The target is Lysin B from Lambovirus, possibly just one domain of the protein. The site is largely helical, with nonpolar side chains set among charged ones and loops along its edge.

Target sequence: MDKVNRVVILVARGIGEKLDQNIAMHVAYKARDDIYTVSTPVKVTVKELRWPAEYGPFPKPHSKVSFNDSLETLHSMLNLEVFDDGHTMYFLVGYSGGAAGIGDWLANASPKQKELVLGAVLIADPSTPRGIIPNDPILGEARFGIRGDRPIDHHTVKWICNPDDVICSCPENSPLRLIASATPNAALADMASWGTVLNQMAIRQANLIMRAQIANLMNKKSAQEQVDAIRKQFDVAFRDAYGYIAGDDHVAYPVRGGQKFHPTWSETAAQFIGHKVLSTFRR

The starting binder is a 64-residue minibinder with three helices: MEKFRKLTRKDIYSLFPENYEEERKESAKFLKKFKKKFDLLFDFLYNNGFDEEEFEETIKKIFS

Predicted starting complex, target first:
């Protein structure tokens, strides 16, 4: 580590994003350019991991690669790129599906691979842990990654999550979790199908309540209370789906931030990278 | 892109396939329609919807 003279920022784009021009690449370039405004003993470069990142329901001309196969390819690329040459450390940046892949890789990385990783920034990670996002103000329950939370045993991991972005901030008992588990590519999938599935789930729940009432397993007051509870869950689920589909909640990281106009979520991510590099490699 | 540049909202849409913006508009219309159908169903259940025959008729009416 005393001989480290290079940091490579490794980038994994989201599903359906273009190579070279994507959210995570813009974060990496911002971080690199910010670092270069001050003196540092390390050279900082940016390299995109050019994984398939297949777009949702539309197959590419060579569409024999599933999302899980794409993730395996990304992991193979990370295994090759994170290499001990005696003077290079790596900073990992992923957005959406790319964050899922980087996060999964880092969680299972060998001790040696983890030593070579200076840090990671995971933007809109579908496996964002509990405690990063406040509880839902309507439901009172936790909000975390739509894929469930995933622990990462590494000293420097930053999750950047818009609290309104259901991909990284999904209520614990949201019906949207069932849709996401059934369609792993759903991050940019056919959003009309989400509404159809939500309605089918709602009809199923309504039917179960009605049948319990008819069978005298539930009185009318208890049935109305269950109707209210289920409606509350689905109202939030429809709001979250609308924010994802129409509200730009999953894609607006370069132009939106927290409670202030600045920094944006992307700028916050870049600031974290720059701070970590500069604090680690002082002159 | 060798240098950082600030992105606009229009730039964000260009990071995705050509039909992205149009597909989102269409999906939002469908989601609004499904929310409306969901509201009608649950308004029915809350107010009077615990009769199997009325339920079946209401499902056909709302979702036909």
């Amino acid at each position: 580590m005393d001989k480290v003279n290079r940091v490579v920022i490794l980038v994994a784009r989201g599903i359906g994003e273009k190579l070279d021009q994507n959210i995570a690449m813009h974060v990496a370039y911002k971080a690199r350019d910010d670092i270069y405004t001050v003196s540092t003993p390390v050279k900082v470069t940016v390299k995109e991991l050019r994984w398939p990142a297949e777009y949702g329901p539309f197959p590419k001309p060579h569409s024999k690669v599933s999302f899980n196969d794409s993730l395996e390819t990304l992991h193979s690329m990370l295994n090759l790129e994170v290499f001990d040459d005696g003077h290079t450390m790596y900073f990992l940046v992923g957005y959406s599906g790319g964050a899922a892949g980087i996060g999964d890789w880092l969680a299972n990385a060998s001790p040696k691979q983890k030593e070579l990783v200076l840090g990671a920034v995971l933007i809109a990670d579908p496996s964002t842990p509990r405690g990063i996002i406040p509880n839902d103000p309507i439901l009172g329950e936790a909000r975390f990654g739509i894929r469930g939370d995933r622990p990462i045993d590494h000293h420097t991991v930053k999750w950047i999550c818009n609290p309104d972005d259901v991909i990284c901030s999904c209520p614990e008992n949201s019906p949207l979790r069932l849709i996401a588990s059934a369609t792993p590519n759903a991050a940019l999938a056919d959003m009309a199908s989400w509404g159809t599935v939500l309605n089918q789930m709602a009809i199923r729940q309504a039917n179960l309540i009605m049948r319990a009432q008819i069978a005298n397993l539930m009185n009318k007051k208890s049935a109305q209370e269950q109707v209210d509870a289920i409606r509350k869950q689905f109202d939030v689920a429809f709001r979250d789906a609308y924010g994802y589909i129409a509200g730009d909640d999953h894609v607006a990281y370069p132009v939106r931030g927290g409670q202030k106009f600045h920094p944006t979520w992307s700028e916050t991510a870049a600031q974290f990278i720059g701070h970590k590099v500069l604090s680690t490699f002082r002159r | 892109m060798e240098k950082f540049r600030k992105l606009t909202r229009k730039d964000i849409y260009s990071l995705f396939p050509e039909n992205y913006e149009e597909e989102r508009k269409e999906s939002a219309k469908f989601l609004k329609k499904f929310k409306k159908k969901f509201d009608l169903l649950f308004d029915f259940l809350y107010n009077n919807g615990f009769d199997e025959e009325e339920f079946e008729e209401t499902i056909k009416k709302i979702f036909s």

None of these binders has been made or tested, so every structure and every effect on binding is a prediction. Each mutant is built on the best design so far and compared with it. Edits always refer to the binder, and residues numbered above 64 belong to the target.

What happens with K35Y+F42W+E56Q? This mutant is predicted to diminish binding sharply, and no reliable pose emerges. In the starting binder's second helix, K35 forms a salt bridge with D235, and F42 rests against A202, V227, I230 and R231. Tyrosine removes the charge and tryptophan may crowd its neighbours, but neither explanation can be checked without a pose.

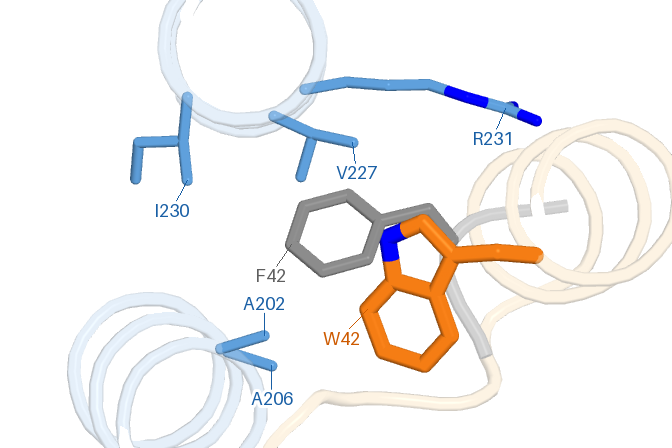
F42W overlaid on the earlier pose near target V227, I230 and R231, with the old side chain gray, the new one orange and target residues blue. In every panel, a dashed line is a polar contact in that particular model; the text counts only contacts that most of the models share.

How about L31F+F34A, both in the second helix? The pair is predicted to boost binding and is carried forward. F31 keeps leucine's contacts with F238, A241 and Y242 while reaching W194, G195, L198 and I245. A34 gives up packing on T196 and N199 but retains the backbone hydrogen bond to N199. Shrinking one side chain may make room for the other.

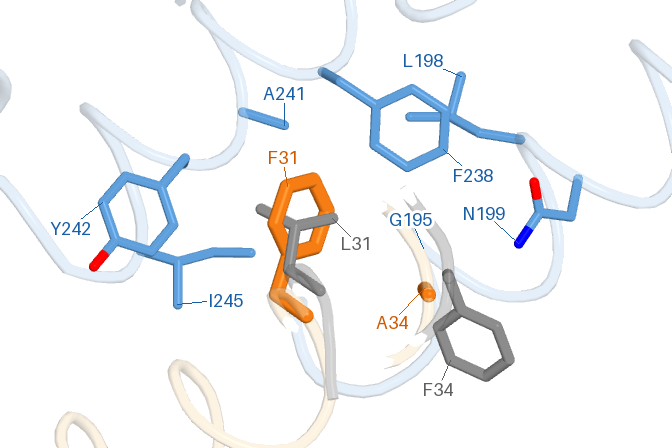
L31F and F34A with target G195, N199, F238 and Y242.

What does F4Y+R9I+F55L do? It is predicted to boost binding, so all three edits stay. Y4, in the opening loop, touches the target's H26 and K30 as phenylalanine did. In the first helix, I9 packs against D248, giving up a salt bridge but also removing a positive charge near R256. L55, in the third helix, keeps N207 and M210 and loses A206. Relief of repulsion may help, though no edit is isolated.

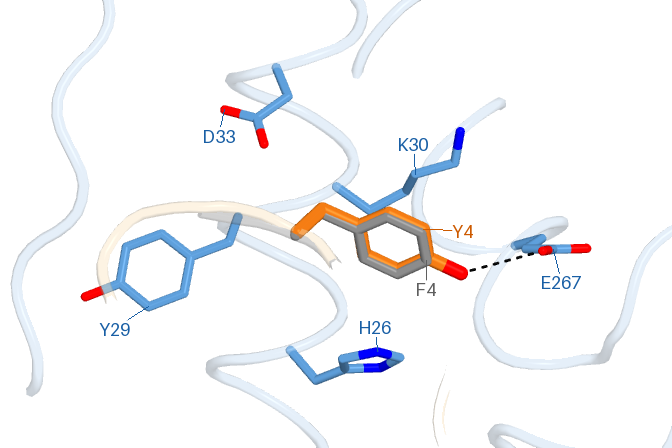
F4Y with target H26, K30 and D33.

And E2M+Y4F+P17S+F63L? These edits are predicted to diminish binding. M2 adds packing on the target's Q21 and Y29, F4 and L63 keep their predecessors' partners, and position 17 stays marginal. Elsewhere, binder L45 loses A206 and V227, and binder R24 loses its hydrogen bond to I245. The cost may be indirect, as the edited positions explain little.

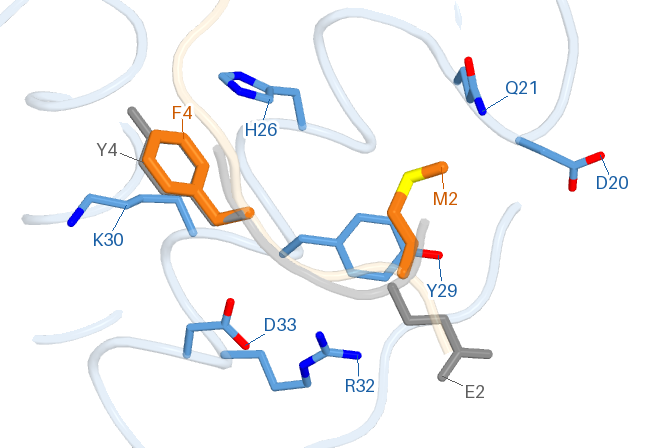
Y4F and E2M with target Q21, H26, Y29 and K30.

Where does F30H+F31L+F42M+F50P lead? It is predicted to boost binding and becomes the best design so far. H30 still touches A192, and L31 returns to its smaller patch. Flexible M42 keeps V227, I230 and R231, while P50, in the loop after the second helix, retains only Q213. Binder F38 gains I230 and L41 gains A202, suggesting that neighbours settle better once some bulk is removed.

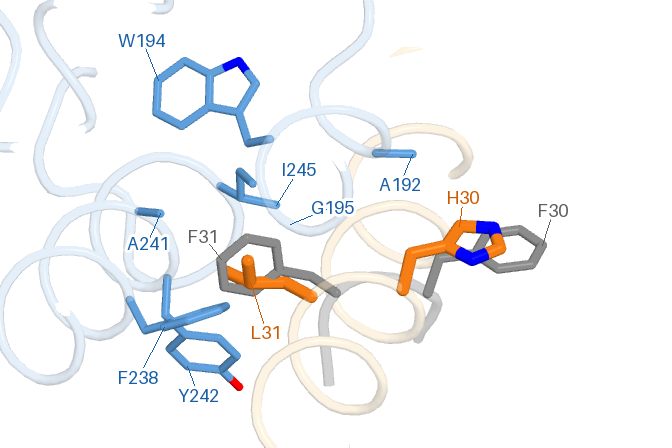
F31L and F30H with target A192, F238, A241 and Y242.

How does F38L+D51F fare? The prediction is diminished binding. F38 spans A202, I230, R231, F234 and F238, whereas leucine reaches only the two phenylalanines. F51 adds loop packing on M210, but binder R24 shifts and loses its salt bridge with D248. The broad ring at 38 probably fills this nonpolar hollow better.

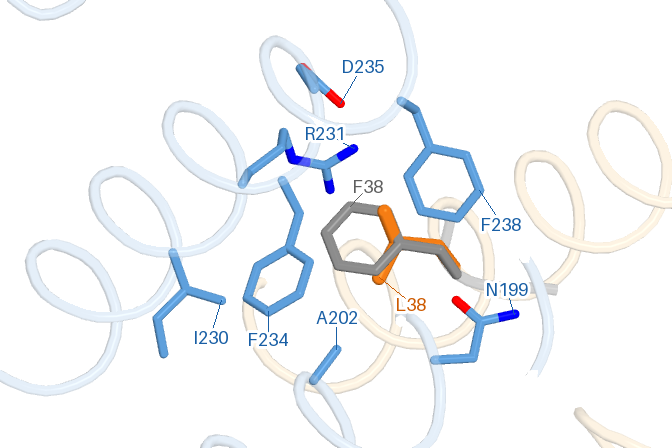
F38L with target A202, I230, F234 and F238.

What comes of M1I+R5A+R24E? The mutant is predicted to diminish binding. R24, in the second helix, hydrogen-bonds to the backbone of I245 and A246 and pairs with D248. Glutamate loses those bonds and puts a negative charge beside D248, a likely penalty. A5 also loses a backbone hydrogen bond to the target's H26, while position 1 had little contact to lose.

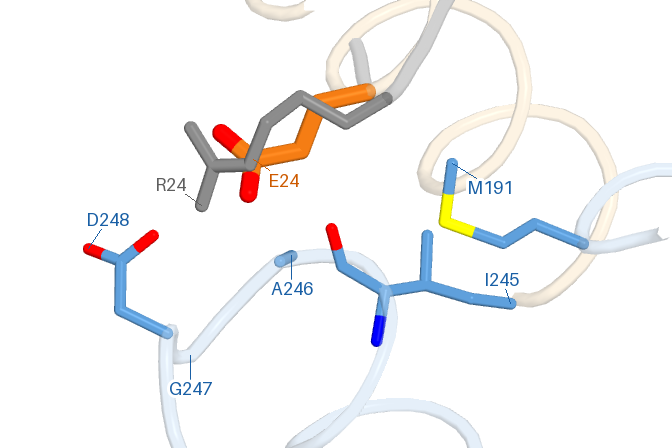
R24E with target I245, A246 and D248.

What about R24D+M42F? Binding is predicted to diminish greatly, with no dependable pose to inspect. Aspartate would again replace the partner of D248 with a like charge. Phenylalanine at 42 was accommodated in earlier designs, which makes the charge reversal the likelier cause, although the two edits are not separated.

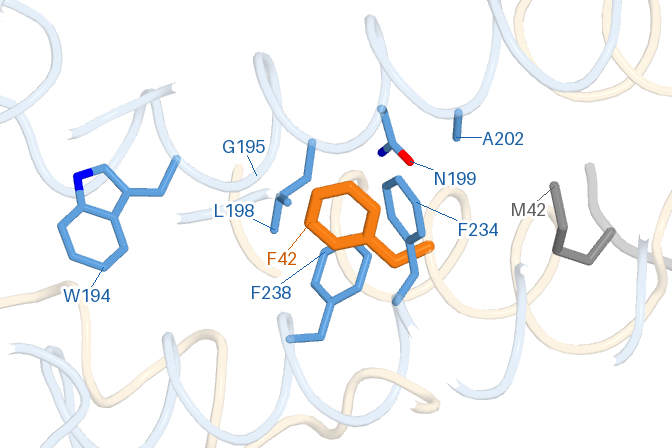
M42F overlaid on the earlier pose, with target L198, A202, F234 and F238.

What follows from L31I+L45K+E52D? This mutant is predicted to diminish binding severely. I31, branched close to the backbone, keeps Y242 and gains I245 but loses F238 and A241. K45 hydrogen-bonds to N207 and leaves V227, bringing charge to a nonpolar patch, while the shorter D52 only grazes I214. Binder F38 and L41 lose contacts too, suggesting that the second helix sits less snugly.

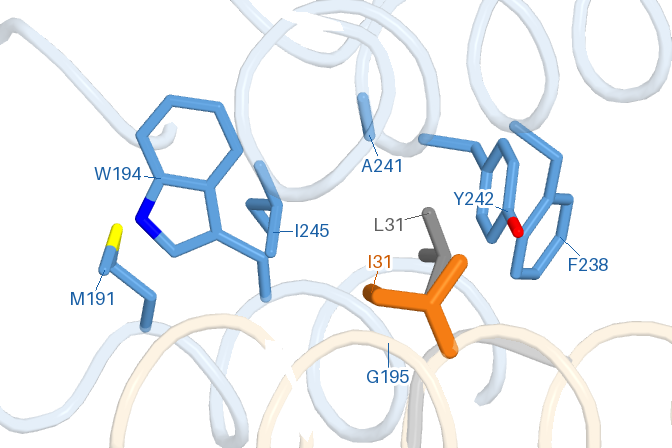
L31I with target F238, A241, Y242 and I245.

How do the edits L7A+I12L+A34F+M42I play out? Together they are predicted to diminish binding. A7 is apparently too short to reach the target's H26, and L12 trades P254 and V255 for D248 and A252. F34 regains packing on T196 and N199 but leaves F238. I42 keeps methionine's partners, though nearby binder D39 loses its salt bridge with R231. The cost could be spread over several positions.

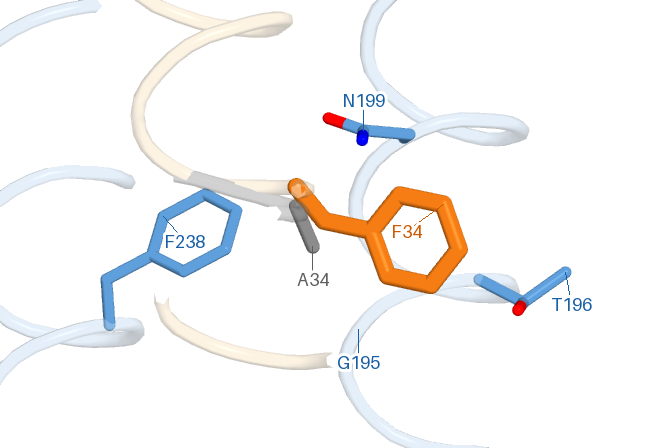
A34F with target G195, T196, N199 and F238.

What is the effect of L7H+F16N+Y46N+N48Y? They are predicted to diminish binding by a wide margin. H7 loses P254, and N16 loses V251 and the target's E17. At the end of the second helix, N46 hydrogen-bonds to Q224 and R231 but lacks tyrosine's packing on Q224 and V227. Backbone bonds from positions 46 and 48 to K220 also vanish. New polar contacts seem a poor exchange for so much packing.

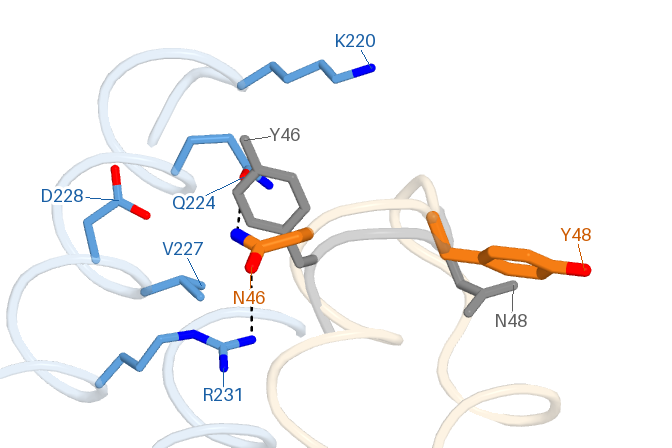
Y46N and N48Y with target K220, Q224, V227 and R231.

What if the mutant is I12E+L41M+L55F? It is predicted to diminish binding. M41 and F55 keep their predecessors' partners, although binder I59 loses I203. The clearer change is at 12, where glutamate hydrogen-bonds to the backbone of A252 but leaves P254 and V255. A charge probably suits this nonpolar loop surface less well than isoleucine.

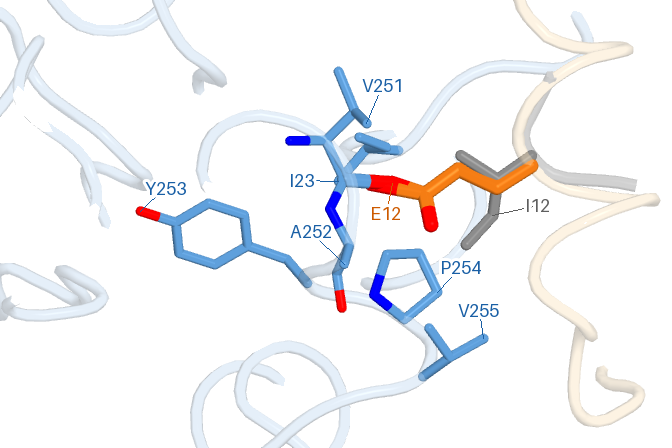
I12E with target V251, A252, P254 and V255.

Where does T8H+Y20M+R24K+A28L land? It is predicted to diminish binding. Positions 8 and 20 make little contact either way. K24 preserves the D248 salt bridge and the bond to I245 but loses A246, perhaps because lysine cannot spread hydrogen bonds as arginine does. L28 adds packing on Y242 and A246, while binder K32 loses Y242, possibly displaced by the larger neighbour.

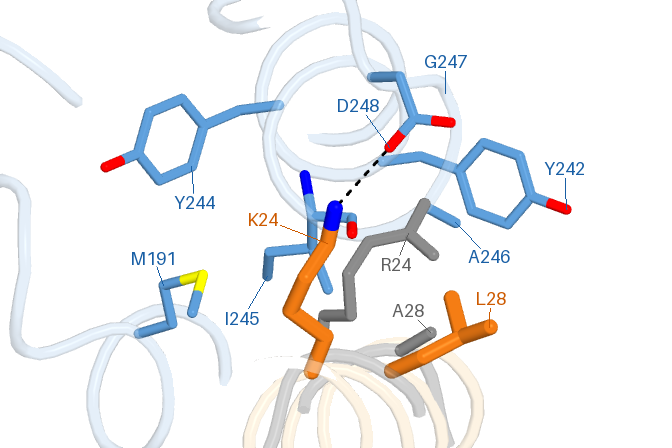
R24K and A28L with target Y242, I245, A246 and D248.

And what of I9T+L15D+F16H? These edits in and just after the first helix are predicted to diminish binding. T9 no longer packs on D248. D15 loses the backbone hydrogen bond to the target's K18 and the packing on its Q21 and N22, while H16 leaves the target's E17 and V251. More polar side chains appear to loosen this stretch.

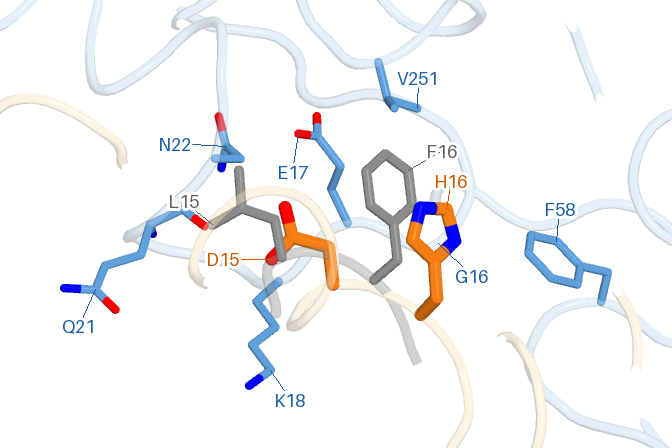
L15D and F16H with target E17, K18, Q21, N22 and V251.

What does S27W+H30N+F38I+Y46S bring? This second-helix mutant is predicted to diminish binding. W27 reaches I245 but loses serine's hydrogen bond to A192, and N30 loses touch with A192 altogether. I38 gains L198 and N199 at the expense of I230 and R231, while S46 hydrogen-bonds to Q224 without tyrosine's packing. The result is consistent with a preference for rings at 38 and 46.

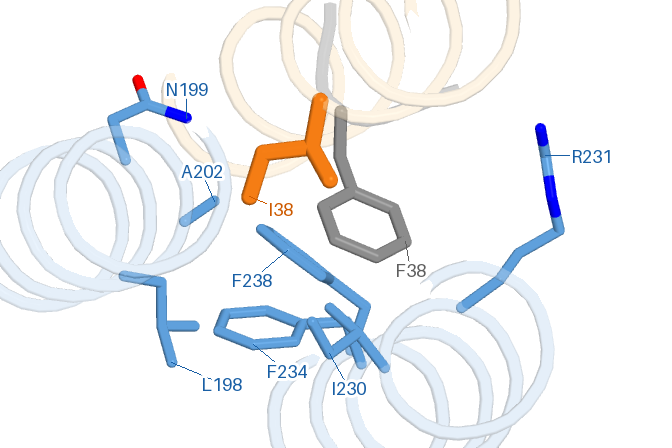
F38I with target L198, I230, R231, F234 and F238.

How does Y20F+G49Y compare? It is predicted to leave binding about the same and is not carried forward. Position 20 only brushes V251 with either ring. Y49, in a loop, packs on Q213 and hydrogen-bonds to its backbone, but binder P50 loses Q213, so one contact may simply replace another.

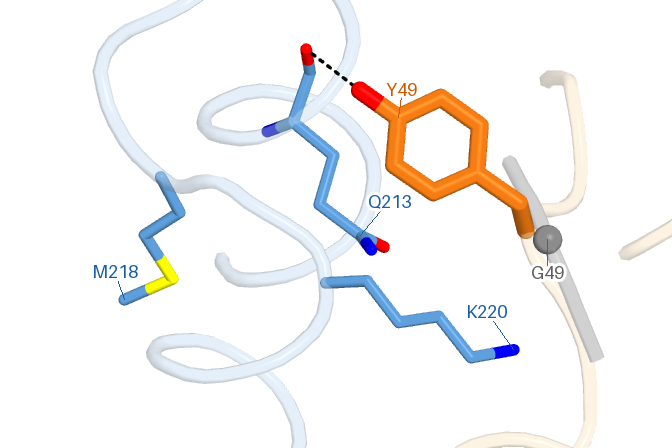
G49Y with target Q213, M218 and K220.

What happens with L7H+L15Q+R24V+L41I? The combination is predicted to diminish binding. H7 keeps leucine's partners and adds a hydrogen bond to the target's H26, and Q15 preserves the contacts of L15. V24, however, touches only M191, abandoning I245, A246 and D248, while I41 slips away from A202, I203 and A206. Those two positions are the more likely sources of the loss.

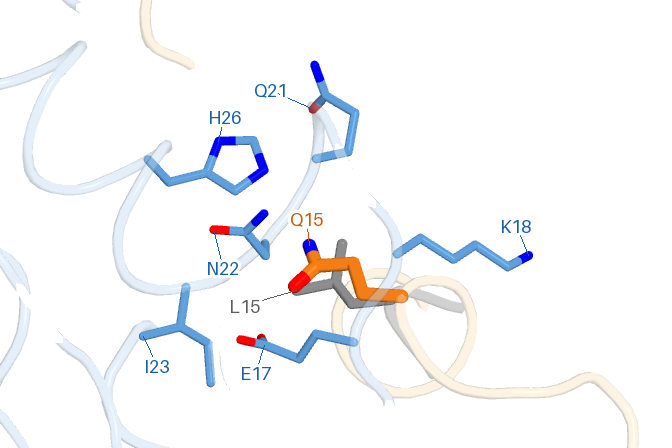
L15Q with target K18, Q21 and N22.

The best design overall is the one produced by F30H+F31L+F42M+F50P. It differs from the start by F4Y+R9I+F30H+F34A+F42M+F50P+F55L, with position 31 back at leucine. It has a confidently modelled interface and is predicted to bind far better than the starting binder.

Final sequence: MEKYRKLTIKDIYSLFPENYEEERKESAKHLKKAKKKFDLLMDFLYNNGPDEEELEETIKKIFS

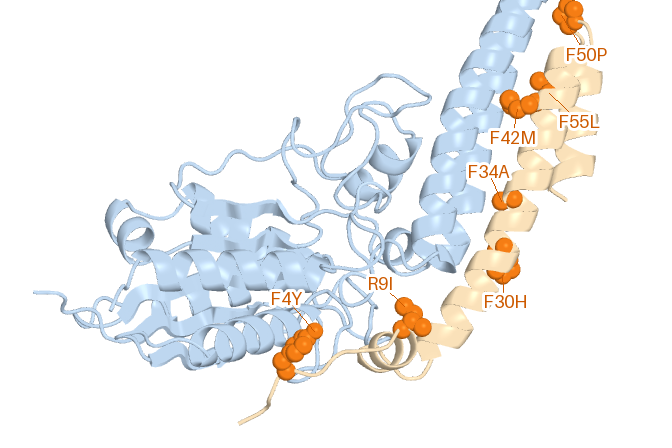
The final complex, with the target pale blue, the binder pale orange and side chains that differ from the start as orange spheres.

What does this target want from a binder? Edits came in groups, so preferences at single positions are inferences. The predictions favor a long helix with a nonpolar face: leucine or phenylalanine at 31 against F238 and Y242, a small residue at 34, phenylalanine at 38 against F234 and F238, leucines at 41 and 45 near A206, methionine at 42, and tyrosine at 46 against Q224 and V227.

Around that face, they favor arginine at 24, where it can engage both D248 and the backbone of I245 and A246. The binder's K35 pairs with D235, and its D39 and D43 pair with R231. Nonpolar side chains at binder positions 7, 12 and 16 cover the loop around V251 and P254, while L55, I59 and F63 line the target helix from N199 to M210.

The predictions argue against an acid at 24, charges at 12, 15 or 45, smaller side chains at 38 or 46, and polar replacements at 16. Extra bulk deserves caution too, since the best design has fewer large rings than the start.